The starting design is a helical minibinder of 89 residues, set against a PssE/Cps14G family polysaccharide biosynthesis glycosyltransferase from Bacteroidales. All structures and effects on binding described here are computed, not measured.

Target sequence: MIFITVGTQPQLFKRLFDEIVRLVENGTIMDDIVAQTGFNSVNSDKIKTFDFIPSQQLLEYVNKADLIVSHGGTGSIIPALKLGKKVIGIPRLSKFGEHINDHQMDLINQLSAEGFIIPIYDIKELGPKIIESINFVPKKFVSGQSEIISKISEFINNN

Starting binder sequence: SEGQVERDLYLLVELAGDKSAEIDSHFPFIKNSKDEAELGQNILNFLEWAYAVSIDKAKNSKDPRKREIGKYLIKRLKKYIDKVKRIMQ

In silico complex, binder last:
């Protein structure tokens, strides 16, 4: 099952849902798809949709999924990585009216550079990247809380 | 003193427990900083986020202990933000 999540922001993420519908309707993707759509409209009876769901139900779908397709929100990506899930990350971009700024790009860039996620910047990559995800082995995401706190403390105290 | 920064940061992690994903999202940036300038900027981004969270908890938490911790951390984090800015000059 593929789980899609786009957060609760009022801006539409239309380019993502238009491409998912195209790929499902043309038979490129045969997987069961469940989508948390937010404010977006999705016109396909082949996709199970929820506009908004409680955080516990969201986490249940993340845990069941074989692949997560997510916007660049921390509340969506980090829990999935902690569960060892494969994630395709797609930043919401201001040039498409999807976000007030491009800050989601920063998280996507950092996580992909370290091998945690598969990034998408051009939506036409989505189909090929879903296929590539079959063999993607994400780096294990482990919070280094004590190490990072020590690193911050050393920076502050030693300068 | 030594250790005071660490104690304050552990207290922040406790205060922001409902935002653990946001905390964890900062750690790859800090860990993978390529030089002192990038490290300083990534630490500053974290501290400014933490400062905003502390203000929110001080004003809006329904837990009196979290409100008190938020008020304490506002003062501490402002000091650390100012120190990091001086280091980066």
């Amino acid at each position: 099952m593929i789980f899609i999540t786009v957060g609760t922001q009022p801006q539409l993420f239309k380019r993502l849902f238009d491409e998912i519908v195209r790929l499902v309707e043309n038979g490129t993707i045969m997987d069961d798809i469940v989508a948390q759509t937010g404010f977006n409209s999705v016109n396909s009876d082949k996709i199970k949709t929820f506009d908004f769901i409680p955080s516990q139900q969201l986490l249940e779908y993340v845990n069941k999924a074989d692949l997560i397709v997510s916007h660049g929100g921390t509340g969506s990506i980090i829990p999935a990585l902690k569960l060892g899930k494969k994630v395709i990350g797609i930043p919401r971009l201001s040039k498409f009216g999807e976000h007030i700024n491009d800050h989601q790009m920063d998280l996507i860039n950092q996580l992909s550079a370290e091998g945690f996620i598969i990034p998408i910047y051009d939506i036409k990559e989505l189909g090929p990247k879903i296929i590539e995800s079959i063999n993607f082995v994400p780096k294990k995401f482990v919070s280094g809380q004590s190490e990072i706190i020590s690193k911050i403390s050393e920076f502050i105290n030693n300068n | 003193s030594e250790g005071q920064v660490e104690r304050d940061l552990y207290l922040l992690v406790e205060l922001a427990g409902d935002k653990s994903a946001e905390i964890d999202s900062h750690f790859p940036f800090i860990k993978n900083s390529k030089d002192e300038a990038e490290l300083g900027q990534n630490i500053l981004n974290f501290l400014e986020w933490a400062y905003a969270v502390s203000i929110d908890k001080a004003k809006n938490s329904k837990d009196p202990r979290k409100r008190e911790i938020g008020k304490y951390l506002i003062k501490r984090l402002k000091k650390y933000i100012d120190k990091v800015k001086r280091i980066m000059q």

All four binder helices meet the target helix that carries I148, I149, I152, F155 and I156. The binder covers this hydrophobic stretch with side chains including V5 and L9 from helix 1, F27 and I30 from helix 2, L39, I43 and F46 from helix 3, and Y80, V84 and I87 from helix 4. Helix 2 also reaches a more mixed surface around target T74, I78, L107 and Q110, where binder D24 forms a salt bridge with target K82.

Each candidate is made from the reference, the best design so far, and compared with it. The starting design is the first reference.

## Candidate 1: E6H

The E6H variant is predicted to engage the target about as strongly as the reference, which is retained. In helix 1, glutamate lies against target I149 and S153, while histidine keeps only I149. Neither the negative charge nor the serine contact appears essential.

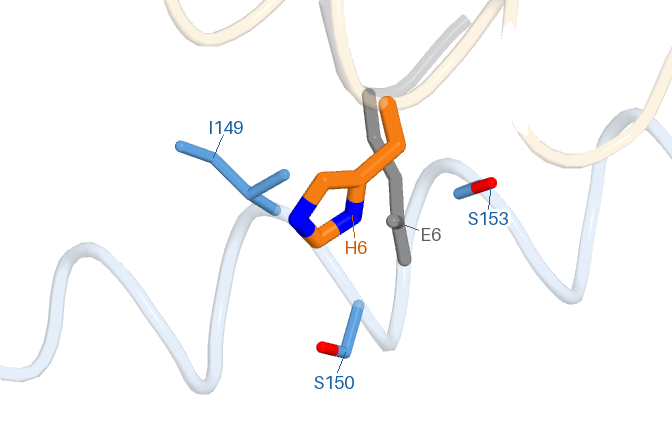
E6H beside target I149, S150 and S153, with the old side chain gray, the new one orange and target residues blue. Only one of the repeated predictions is pictured each time, with dashes for its possible hydrogen bonds; the text goes by what most predictions agree on, which may be fewer bonds.

## Candidate 2: I87L

Against the target, I87L is expected to perform on par with the reference and is not kept. Both isomers rest on target F155 and N159 from helix 4, as suits a conservative exchange. Binder N32 gains a hydrogen bond to target Q110, without evident benefit.

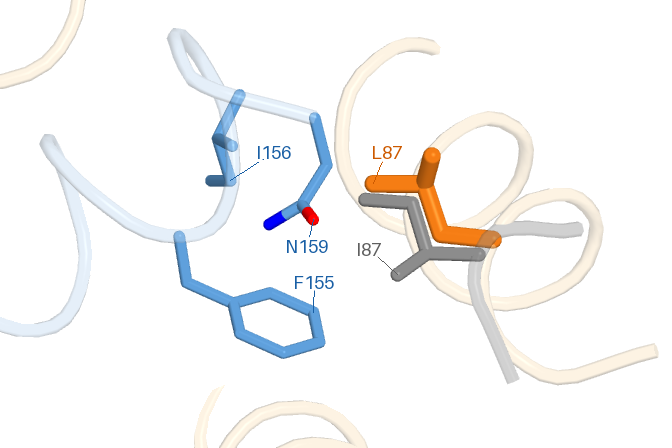
I87L with target F155, I156 and N159.

## Candidate 3: I43E

For I43E, the computed binding verdict is unfavorable, and isoleucine stays. From helix 3 it sits against target I152 and F155, whereas glutamate cannot be placed with confidence. Its contacts are therefore unknown, but a likely cost is stripping water from a carboxylate to fit it against nonpolar side chains.

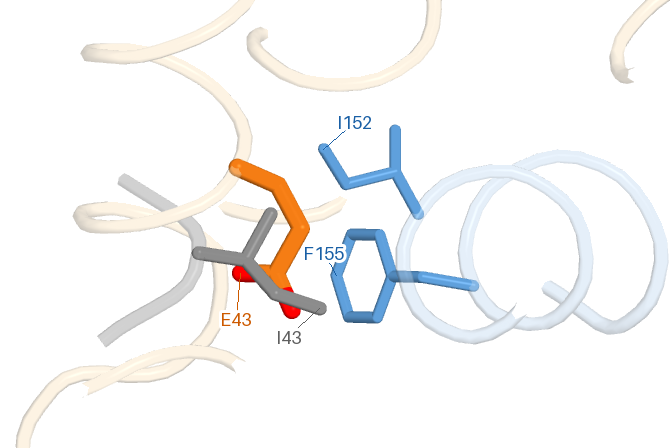
I43E with target I152 and F155.

## Candidate 4: F29Y

Modelled binding after F29Y moves neither up nor down, so the reference stands. The helix 2 phenylalanine lies across target D106, L107 and Q110; tyrosine only grazes the latter two. Binder A21 and S25 also lose their packing against target I78. This region seems to tolerate some loosening.

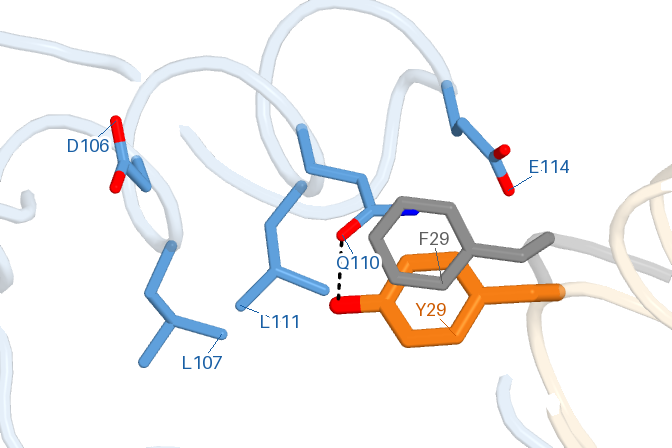
F29Y among target D106, L107, Q110, L111 and E114.

## Candidate 5: V84A

With V84A in place, predicted binding stays level, and valine is retained. Valine in helix 4 meets target F155 and I156, which the shorter alanine scarcely reaches. The lost packing apparently contributes little, perhaps because other binder residues cover the same pair.

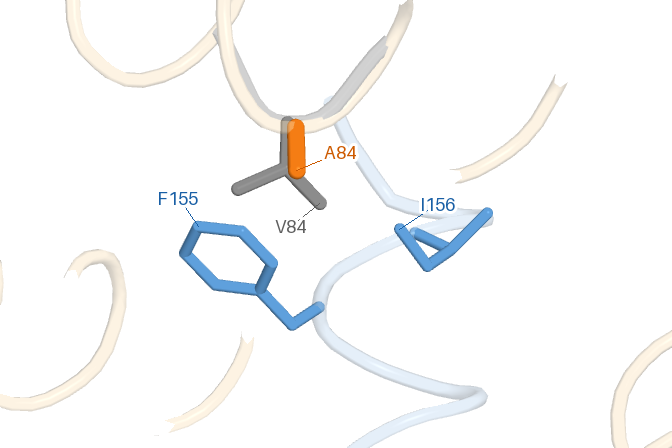
V84A opposite target F155 and I156.

## Candidate 6: I87P

The I87P variant is computed to hold the target about as well as the reference and is set aside. Proline gives up target F155 and N159 and finds no stable partner. Meanwhile binder L47 replaces V84 against target I156. Proline usually disrupts helices, but may be tolerated this close to the chain's end.

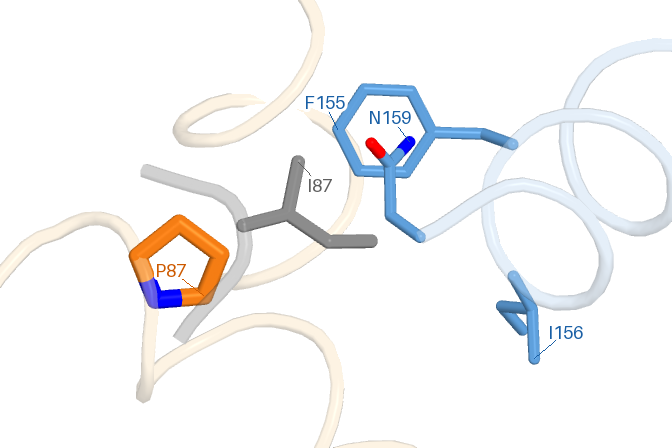
I87P near target F155, I156 and N159.

## Candidate 7: V13A

In predicted performance, V13A matches the reference and does not replace it. Valine in helix 1 leans on target Q145, and alanine merely brushes it. A small hydrophobic contact with a polar side chain plausibly offers little to lose.

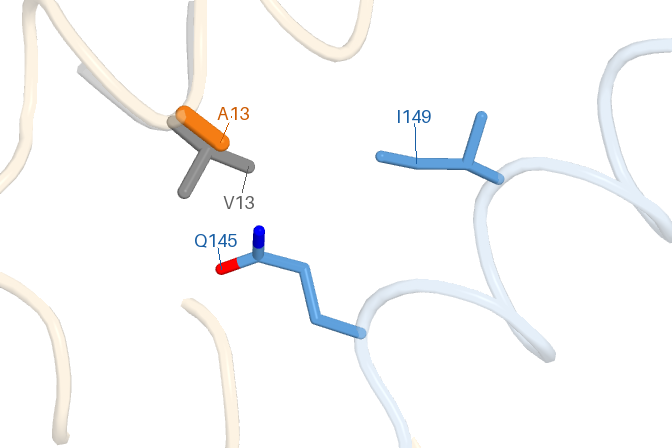
V13A with target Q145 and I149.

## Candidate 8: L9W

The predicted effect of L9W on binding is unfavorable, so leucine remains. Leucine fits against target I149 and I152, and tryptophan extends to Q145 and I148 as well. Binder E22 gains a hydrogen bond to target T74, and binder P28 settles on target Q110.

Along helix 1, however, V5, E6 and Y10 lose target I156, S153 and I149, respectively. The bulky indole probably makes its own contacts at the expense of the seating of its helix.

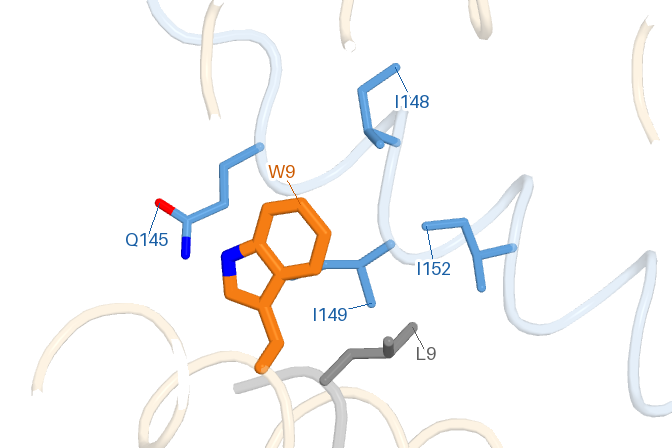
L9W against target Q145, I148, I149 and I152.

## Candidate 9: P28L

Modelled binding moves upward after P28L, and this candidate becomes the reference. Proline in helix 2 only skims target Q110, L111, E114 and F141, while leucine packs against Q110 and L111. Binder F27 gains target I149, although binder S25 loses target I78. Leucine may fill the space better, and it also restores the backbone amide hydrogen that proline lacks.

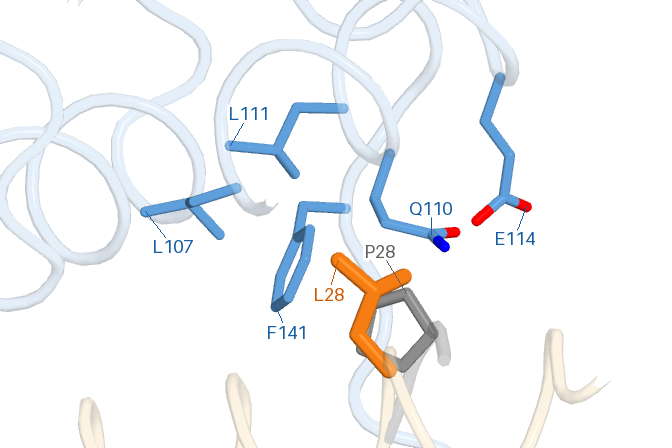
P28L among target L107, Q110, L111, E114 and F141.

## Candidate 10: L39W

With L39W in place, computed binding holds steady, and the substitution is dropped. Either side chain reaches from helix 3 to target K151 and F155, so the larger ring finds no new partner. Elsewhere, binder E2 picks up target N157 while binder V84 releases target I156.

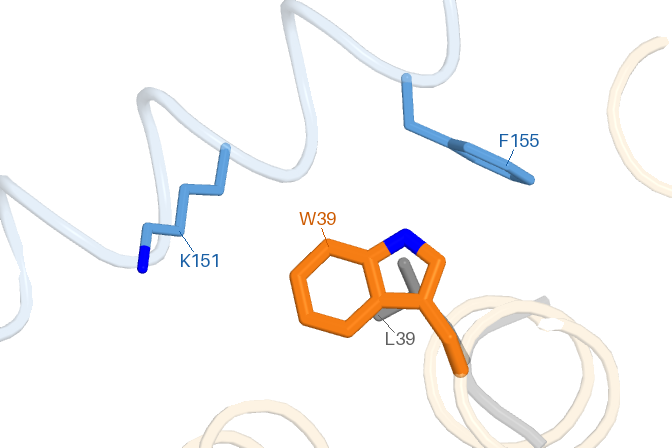
L39W beside target K151 and F155.

## Candidate 11: I87L

Now combined with P28L, I87L is again predicted to engage the target as strongly as the reference and is left out. Leucine keeps target F155 and trades N159 for I156, which binder V84 loses. The packing seems merely redistributed.

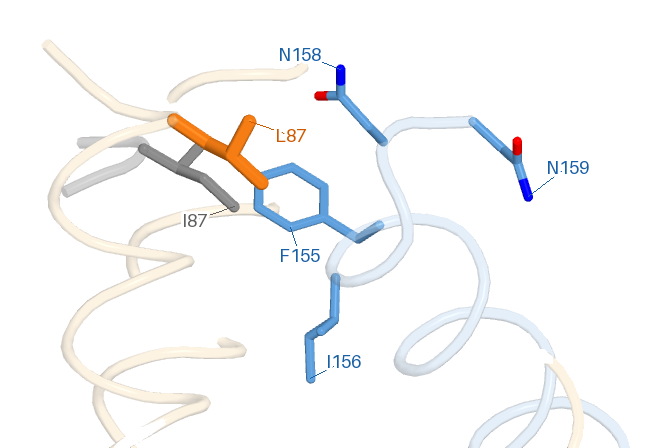
I87L with target F155, I156, N158 and N159.

## Candidate 12: N32Q

Against the target, N32Q is expected to perform worse than the reference and is discarded. Asparagine in helix 2 hydrogen-bonds to target Q110 and E114 in the current reference. Glutamine touches both without those bonds, and the salt bridge from binder K31 to target E114 also disappears. The extra methylene likely carries the amide out of bonding position.

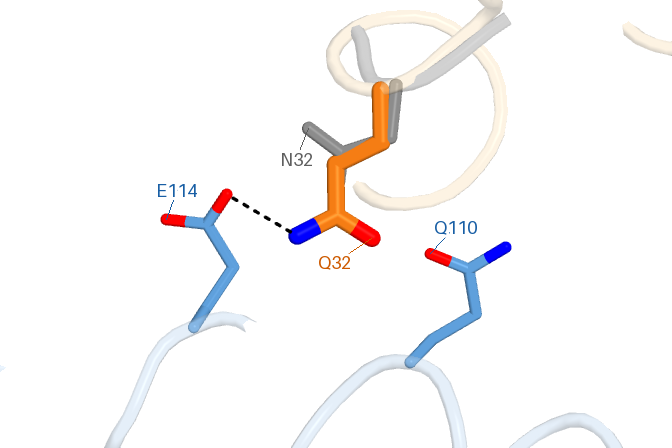
N32Q facing target Q110 and E114.

## Candidate 13: Y10K

For Y10K, the computed binding verdict is favorable, and it joins P28L in the reference. Tyrosine in helix 1 rests on target S146 and I149, whereas lysine makes only glancing contact with I149. The contacts do not explain the gain. A flexible, charged side chain may simply suit this position better than a ring.

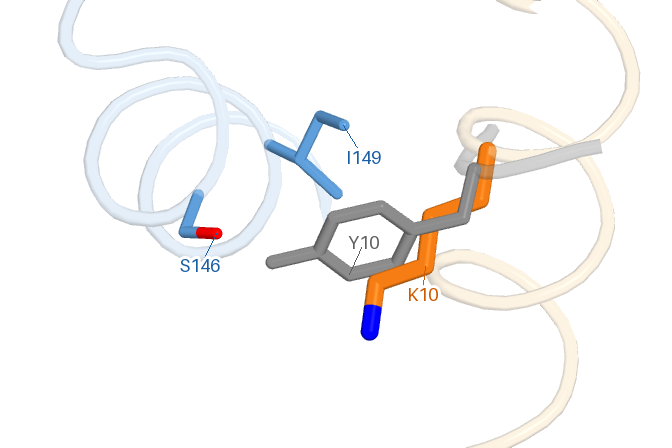
Y10K near target S146 and I149.

## Candidate 14: L28I

Modelled binding shifts in neither direction after L28I, and leucine is kept. Isoleucine leaves target Q110 and L111 for F141. Since different partners serve equally well, the advantage over proline may come from general hydrophobic filling or from the backbone.

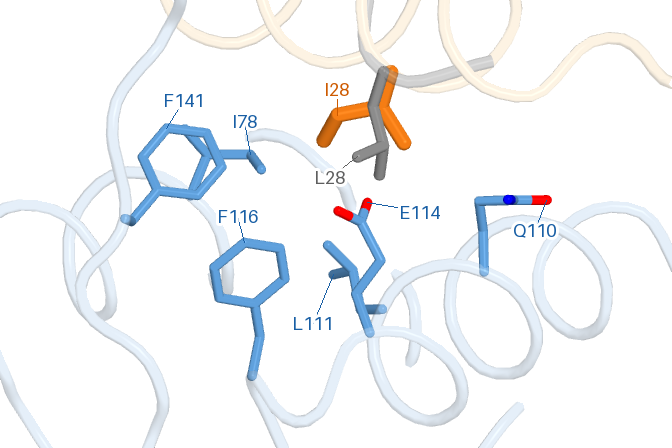
L28I amid target residues including Q110, L111 and F141.

## Candidate 15: E2K

With E2K in place, predicted binding stays level, leaving the reference unchanged. This loop glutamate has no lasting target contact. Lysine lies against target E154, forms a salt bridge with it, and makes backbone hydrogen bonds with target S153 and N157. The costs of ordering and desolvating a chain end may cancel these gains.

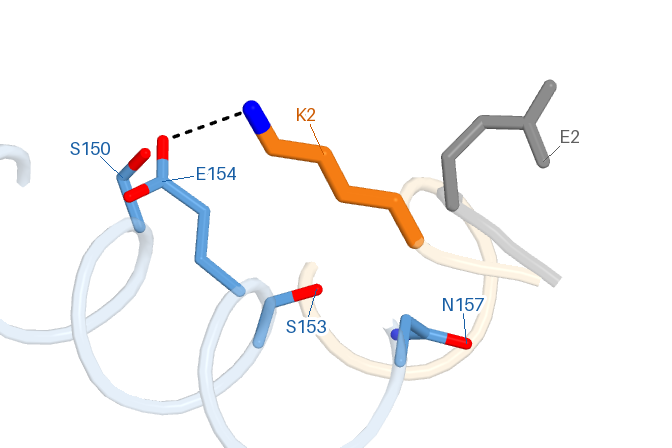
E2K beside target S150, S153, E154 and N157.

## Candidate 16: L28M

The L28M variant is predicted to bind about as strongly as the reference and is not adopted. Methionine preserves leucine's packing on target Q110 and L111, consistent with a site that accepts several hydrophobic shapes. Binder K31 loses its salt bridge to target E114, suggesting that this pairing alone is dispensable.

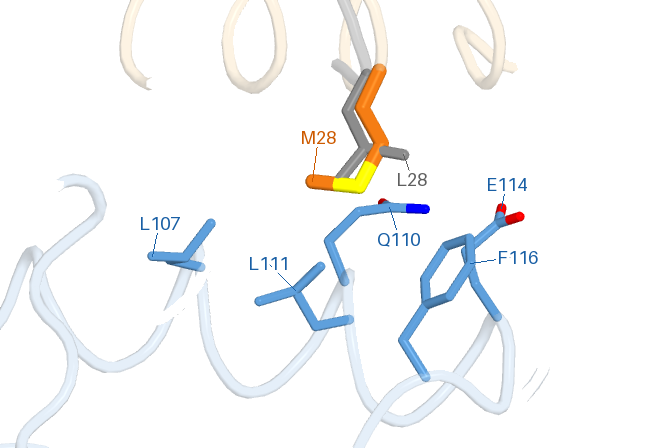
L28M among target L107, Q110, L111, E114 and F116.

## Candidate 17: S25V

S25V is expected to outperform the reference and is carried forward with Y10K/P28L. Serine in helix 2 hardly reaches target T74 and L107, while valine nestles against both and against I78. Replacing a small polar side chain with a branched nonpolar one probably buries this largely hydrophobic patch more fully.

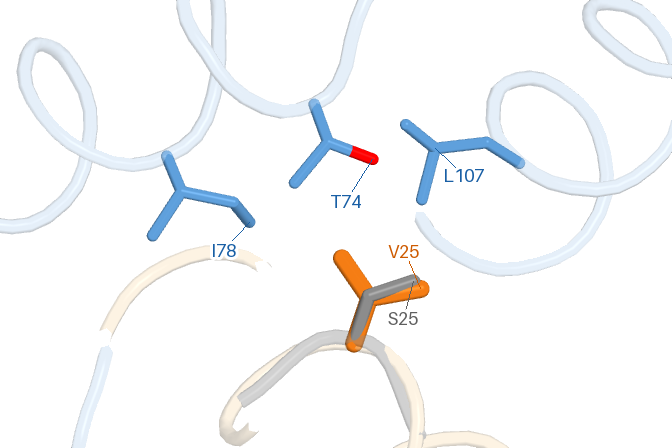
S25V with target T74, I78 and L107.

## Candidate 18: G40T

The computed binding verdict on G40T is neutral, and glycine stays. In helix 3, threonine packs against target F155, which glycine only grazes. Binder K10 and F27 gain target I149 and I152, respectively, and binder E2 gains a backbone hydrogen bond with target N157, while binder E6 loses target S153. These contacts leave the lack of improvement unexplained.

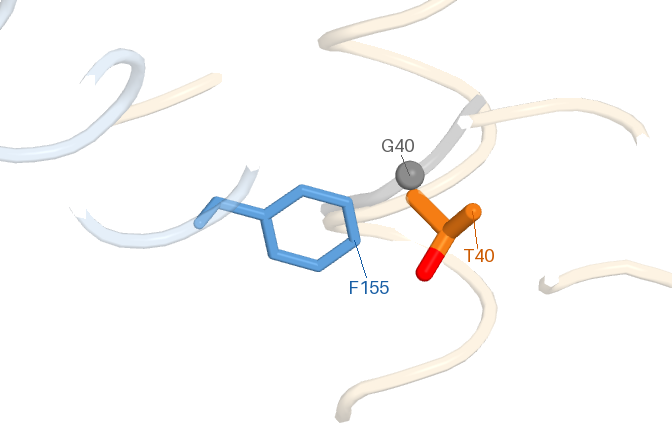
G40T next to target F155.

## The resulting design

The best design overall is Y10K/S25V/P28L. It is predicted to bind far better than the starting design, and its interface is modelled with confidence.

Final binder sequence: SEGQVERDLKLLVELAGDKSAEIDVHFLFIKNSKDEAELGQNILNFLEWAYAVSIDKAKNSKDPRKREIGKYLIKRLKKYIDKVKRIMQ

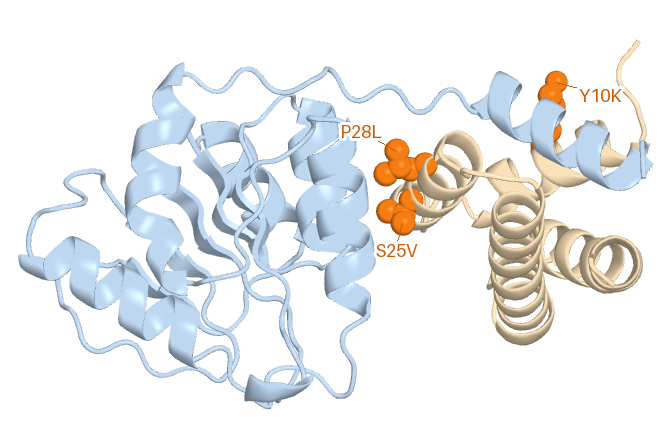
The whole final complex, with the target pale blue, the binder pale orange and the Y10K/S25V/P28L side chains as orange spheres.

## What the target wants from a binder

The predictions favor well-fitted hydrophobic side chains against the target helix bearing I149, I152 and F155, notably binder L9 and I43. Binder V5, F27, I30, F46 and Y80 also line that helix, though no substitution tests them. On binder helix 2, the preferences are valine at 25, a hydrophobic residue such as leucine, isoleucine or methionine at 28, and asparagine at 32, hydrogen-bonded to target E114. Lysine is preferred to tyrosine at binder position 10, for uncertain reasons.

The same predictions argue against glutamate at binder position 43, tryptophan at 9, proline at 28 and a longer amide at 32. They are largely indifferent to the substitutions tried at 2, 6, 13, 29, 39, 40, 84 and 87. Added contact alone is thus a poor guide: the modelled interface favors filling the loose spots along helix 2 while preserving the fit of the hydrophobic core.